Interviewer: The target is a SUKH-4 family immunity protein from Streptomyces.

Target sequence: MRELRFSVTHDELVAVFGAGRVSRSDRREAEVLGLSGPTLEFLCTVGLPSMPKAEIAAPGGDCLLWGMDEPREKGQGRSGETWNWVVLGNMPGSTLFLDPATGTVHSSYGDPSDPGQRIALHSDVSSLAYTVHAVKKALPGIAAAATYEQREEMTEEIRRYIDERDPLVFAYEDSEWAGAFDEIAMGMWT

Starting minibinder: MTQEEKNERAEQQAIAVGKAVEAVLGVRVVQEKFINKRGKVFFLLRFFDKQGRKWKIPFSAPRNQ

This is the structural model for those sequences.
Amino acid sequence: MRELRFSVTHDELVAVFGAGRVSRSDRREAEVLGLSGPTLEFLCTVGLPSMPKAEIAAPGGDCLLWGMDEPREKGQGRSGETWNWVVLGNMPGSTLFLDPATGTVHSSYGDPSDPGQRIALHSDVSSLAYTVHAVKKALPGIAAAATYEQREEMTEEIRRYIDERDPLVFAYEDSEWAGAFDEIAMGMWT
Amino acid sequence: MTQEEKNERAEQQAIAVGKAVEAVLGVRVVQEKFINKRGKVFFLLRFFDKQGRKWKIPFSAPRNQ
Repeated sequence: MRELRFSVTHDELVAVFGAGRVSRSDRREAEVLGLSGPTLEFLCTVGLPSMPKAEIAAPGGDCLLWGMDEPREKGQGRSGETWNWVVLGNMPGSTLFLDPATGTVHSSYGDPSDPGQRIALHSDVSSLAYTVHAVKKALPGIAAAATYEQREEMTEEIRRYIDERDPLVFAYEDSEWAGAFDEIAMGMWT
Repeated sequence: MTQEEKNERAEQQAIAVGKAVEAVLGVRVVQEKFINKRGKVFFLLRFFDKQGRKWKIPFSAPRNQ
């Protein structure tokens, strides 16, 4: 099991999202799904932001995971076959899955059992949590910026910090985060 | 595909979506063009009703996928 890429804490997430919006996993339930090691420890002690579904579509709404506080099931393909990955939740336009064997996070916009429908998005759950935290924390300042150039400078600073620590996040031009950062810079989320 | 070809596809997508939304929903479309530091061109479409109220959900091109 690999060391986690980021050291974001439960308290740091709560400071940005609020206590009712950071969901920690039940240890026994997560173990039943095959989670172990640093992934399990992170999910149980730090958690992930768990956003209300009603706010996902609203202008300026948070971009993230909902349903993380419920028992998870393994992913299910188009033909009804289950596979070994764990559903984490959703981003706009995609579903997020956790591979219990590697701790990696993937996005899928189609049949998740089809490798061509999946994109590796984060090296581990700490990378996902940090990225969401960094974006949420930055949005008010980005919204206050007067120009696209100023907003782009702010998003580029965050992107560089993340890329230095987890190169998967922006490895693909089609990654959910590459698109999201472009949208944030143009003012779409604010 | 070259970045220039991708940029042209993004523009055609924005035009097509803007026309479709305008035709179906009867809203005014405002399109803005942006170029990021990597040379990618993208477009933000905002929609406004006849009273000038901003429609809730904008559209951006290119879309991921």

Designer: All structures and binding changes here are computed predictions, not observations.

Interviewer: What does N36K do in the binder's first strand?

Designer: It makes a poorer predicted binder, so N36 stays. The asparagine hydrogen-bonds to target D182, whereas the lysine variant cannot be placed reliably. Lysine's charge would seem to suit an aspartate, so length and hydrogen-bond geometry may matter more here.

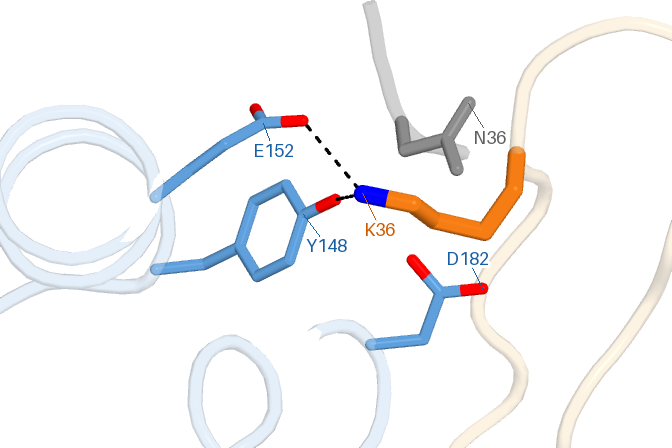
N36K near target Y148, E152 and D182, with the old side chain gray, the new one orange and target residues blue. Only one of the repeated predictions is pictured each time, with dashes for its possible hydrogen bonds; some don't hold up in repeat predictions, and the text doesn't count them.

Interviewer: And K37N, in the adjoining loop?

Designer: Predicted binding is weaker, and K37 is retained. It rests against target E152 and shares a backbone hydrogen bond with it. With asparagine the binding mode becomes uncertain, perhaps because this acidic helix favors a long, positive side chain.

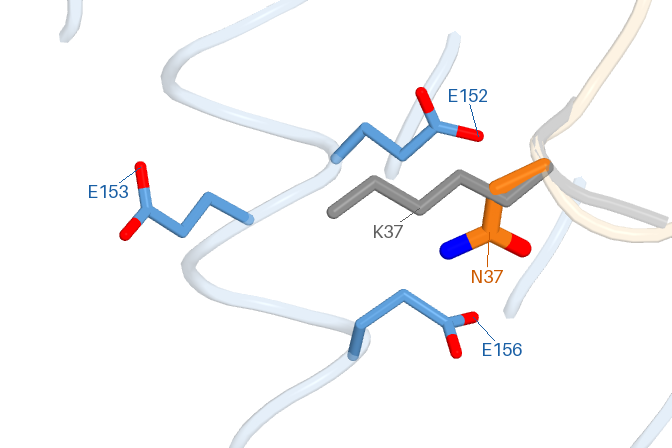
K37N beside target E152, E153 and E156.

Interviewer: What about R46S, in the second strand?

Designer: That is expected to enhance affinity greatly, and it becomes the working design. R46 hydrogen-bonds to the backbone of target G187, while serine makes no lasting contact. The binder shifts, and its K56 takes over that bond and settles against target G187 and M188. Binder K6 and K40 lose their salt bridges to target E173 and D182, and binder S60 leaves target M188. Removing the bulky arginine may allow a fit that outweighs those losses.

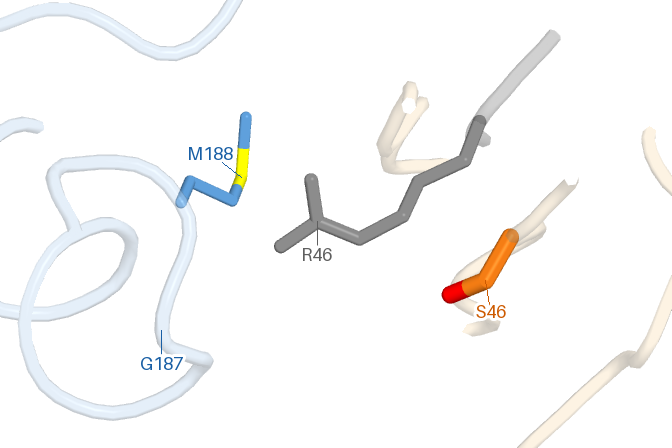
R46S near target G187 and M188.

Interviewer: How does R63L fare, in the C-terminal loop?

Designer: It gives a better predicted binder and is carried forward. Both residues make the same backbone hydrogen bond with target E173, so the contacts don't explain the gain.

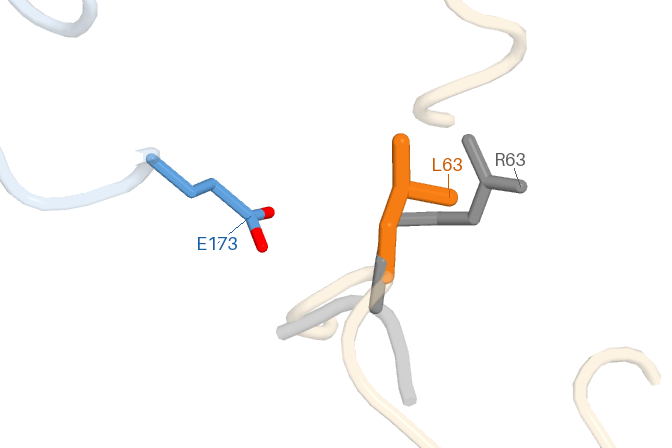
R63L beside target E173.

Interviewer: What happens with F42I, in the second strand?

Designer: Affinity is expected to fall, so F42 remains. Either residue lies against target D182 and M186. Elsewhere, binder K40 regains its salt bridge to D182, but binder L63 loses its bond to target E173. That rearrangement, or the loss of the broad ring, could account for the decline.

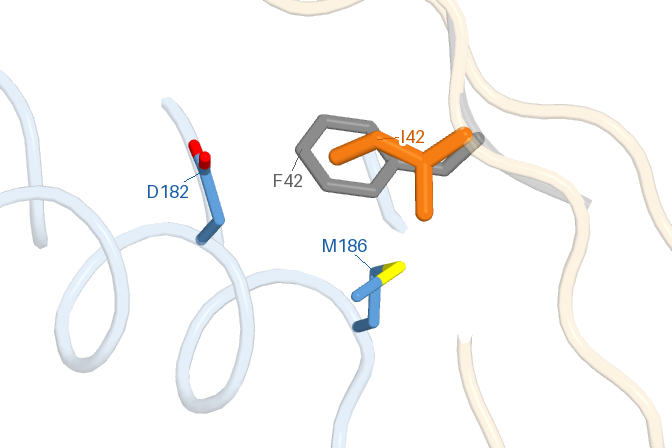
F42I with target D182 and M186.

Interviewer: And P62K, in the C-terminal loop?

Designer: Predicted binding is about the same, and the substitution is set aside. Proline only grazes target E173. Lysine forms a salt bridge with target D174, and binder K40 comes against E173. An added charge pair need not help, possibly because water already solvates both partners well.

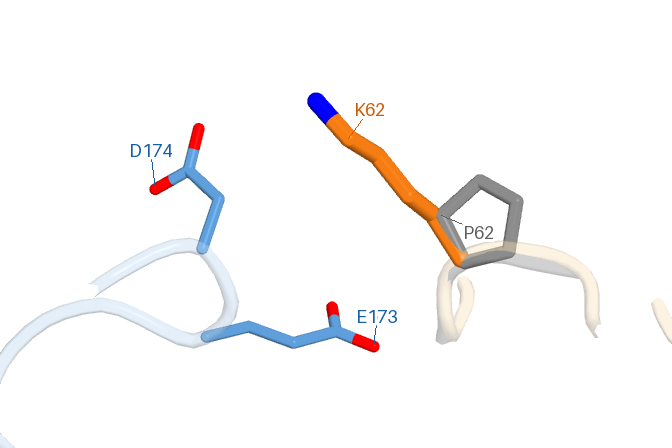
P62K near target E173 and D174.

Interviewer: What does R38W do, in the loop between the first two strands?

Designer: It makes a far poorer predicted binder and is dropped. R38 forms a salt bridge with target E156 and lies along target R159, despite their like charges. Tryptophan yields no dependable complex, which suggests that a large ring cannot replace the charge pairing.

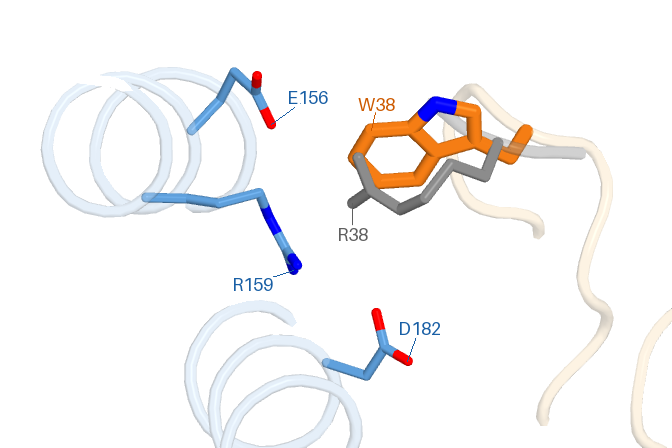
R38W with target E156, R159 and D182.

Interviewer: And R38P?

Designer: Predicted binding is again much weaker, so R38 stays. This design also lacks a trustworthy placement. Proline offers neither the charge for target E156 nor the reach toward R159, and it may distort the loop.

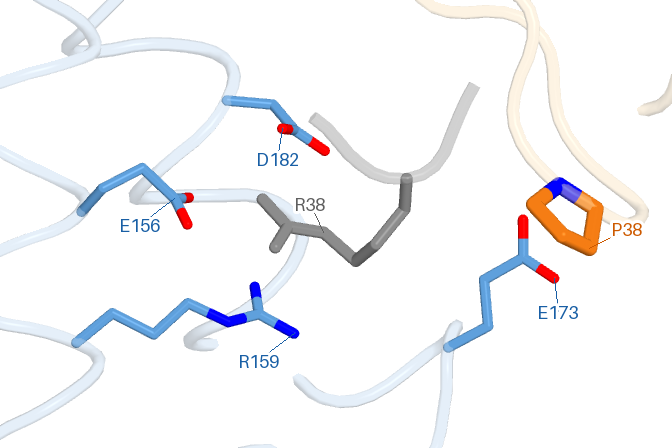
R38P laid onto the working design's pose, with target E156, R159, E173 and D182.

Interviewer: How about F34V, in the first strand?

Designer: It is expected to reduce affinity sharply and is not kept. F34 nestles against target Y148 and M186, while the valine design has no convincing bound arrangement. Valine is hydrophobic too, but probably too short to span those side chains.

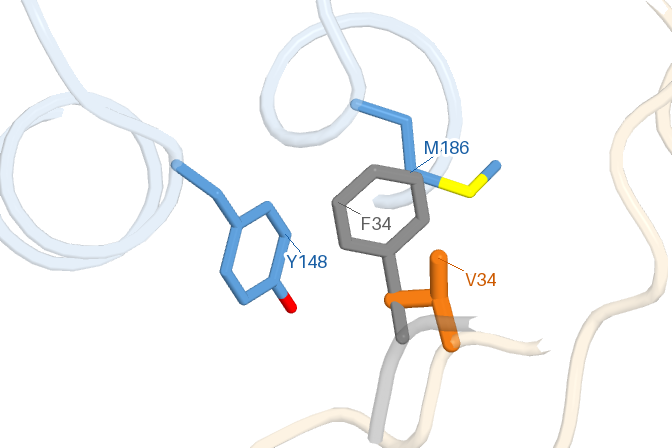
F34V beside target Y148 and M186.

Interviewer: What comes of N64R, near the C-terminus?

Designer: Predicted affinity hardly moves, and N64 stays. Neither residue holds a steady contact with the target, so the added charge apparently finds no partner.

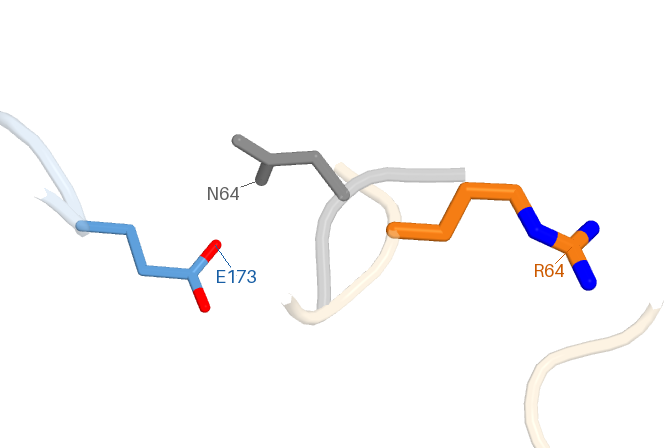
N64R with target E173.

Interviewer: And K56F, in the third strand?

Designer: Predicted binding is stronger, and F56 joins the working design. Lysine hydrogen-bonds to the backbone of target G187 and leans on M188. Phenylalanine keeps only the M188 contact. Aromatic rings pair well with methionine, which plausibly more than repays the lost bond.

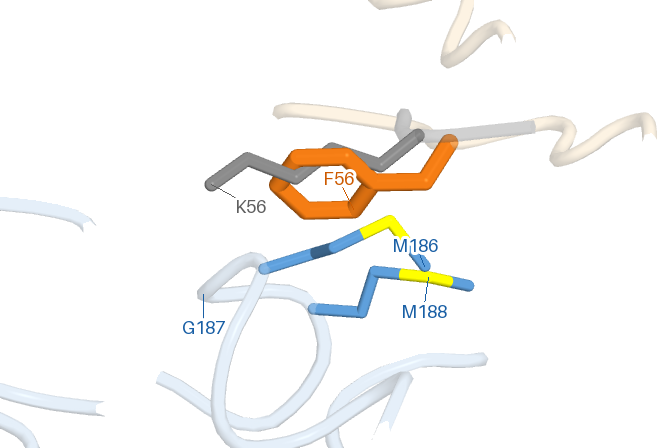
K56F near target M186, G187 and M188.

Interviewer: What does I35V do, in the first strand?

Designer: It gives a comparable predicted binder, so I35 remains. Both residues merely brush target Y148 and E152, and trimming a carbon seems to cost little.

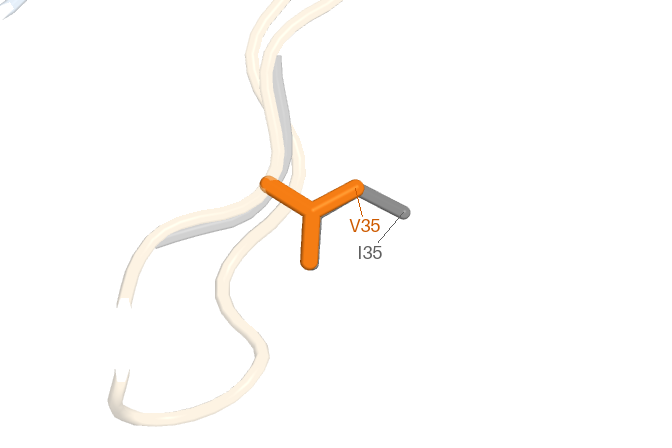
I35V, with no target residue close enough to be drawn.

Interviewer: How does the loop substitution R38W fare on the current working design?

Designer: It is expected to reduce affinity, so arginine is kept. Here tryptophan does settle against target E156 and R159, but the salt bridge to E156 is gone. Relieving the like-charge contact with R159 apparently doesn't compensate.

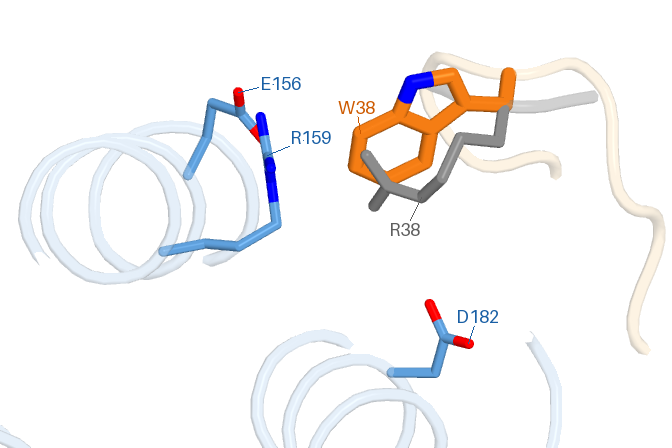
R38W in the F56 design, with target E156, R159 and D182.

Interviewer: And L63Q, in the C-terminal loop?

Designer: Predicted binding is essentially unchanged, and L63 stays. Glutamine preserves the backbone hydrogen bond with target E173 and also rests against that residue. Since a polar side chain does as well, leucine's advantage over arginine is unlikely to come from hydrophobicity alone.

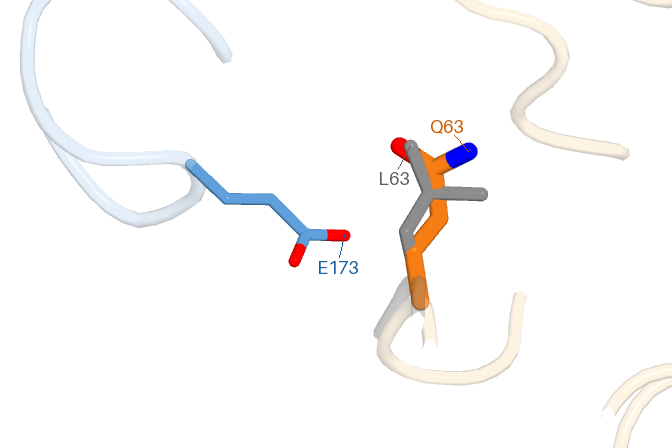
L63Q beside target E173.

Interviewer: What about W55Y, in the third strand?

Designer: Expected affinity is similar, and the working design keeps W55. Tryptophan touches target P59, whereas tyrosine has no persistent partner, so that contact appears to contribute little.

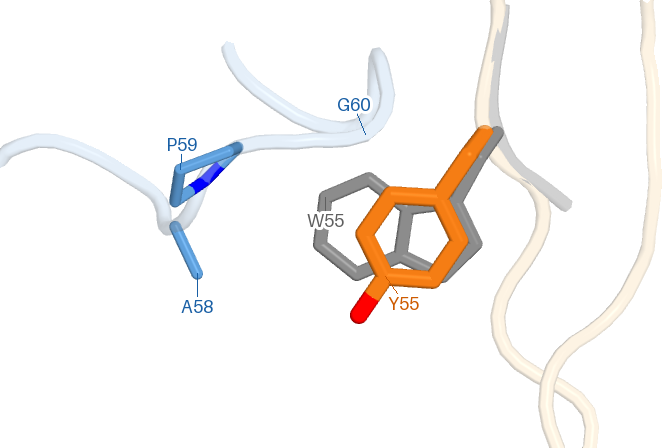
W55Y near target A58, P59 and G60.

Interviewer: And next door, F56I?

Designer: That is a much poorer predicted binder, so F56 stays. Phenylalanine sits against target M188, but with isoleucine the complex is no longer well defined. Given that even lysine supports a bound pose, reach and shape probably matter more than greasiness, and a shorter, beta-branched residue may fit badly.

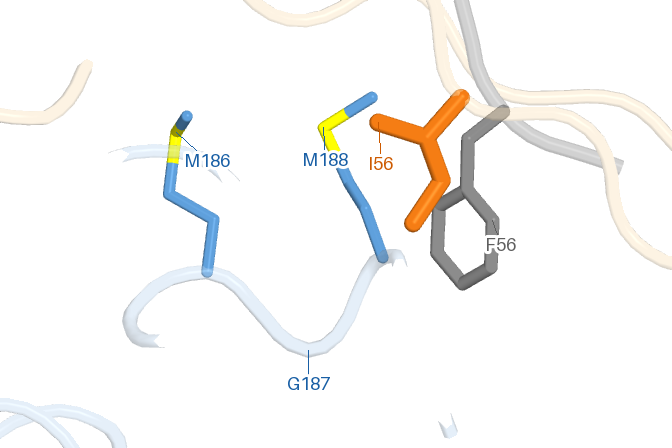
F56I with target M186, G187 and M188.

Interviewer: What does L44V do, in the second strand?

Designer: It leaves predicted binding about level and is not adopted. Leucine contacts target M186 and M188, while valine reaches only M186. Binder F56 and P58 may already cover M188 well enough.

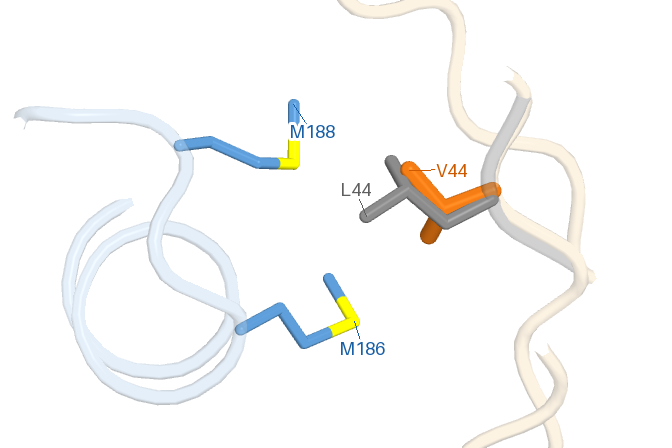
L44V beside target M186 and M188.

Interviewer: Which design ranks best overall?

Designer: The one carrying R46S/K56F/R63L. It is a far better predicted binder than the start, with a confidently modelled interface.

Its sequence: MTQEEKNERAEQQAIAVGKAVEAVLGVRVVQEKFINKRGKVFFLLSFFDKQGRKWFIPFSAPLNQ

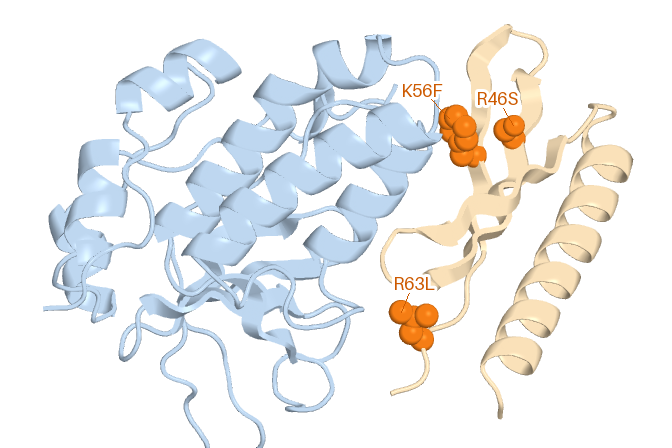
The whole final complex, with the target pale blue, the binder pale orange and the R46S/K56F/R63L side chains as orange spheres.

Interviewer: So what does this target want from a binder?

Designer: The predictions favor strands that cover target Y148, M186 and M188, with phenylalanine at binder positions 34, 42 and 56. The beta-branched replacements tried there all weaken predicted binding, sharply at 34 and 56, although position 44 tolerates valine.

Beside that patch, they favor polar partners for the target's acidic residues: binder N36 for D182, K37 for E152 and R38 for E156. They argue against lysine at 36, asparagine at 37, and tryptophan or proline at 38.

Positive charge is not favored everywhere, though. Small serine is preferred to arginine at binder position 46, and neutral leucine or glutamine suits 63, while adding a basic residue at 62 or 64 brings no predicted gain.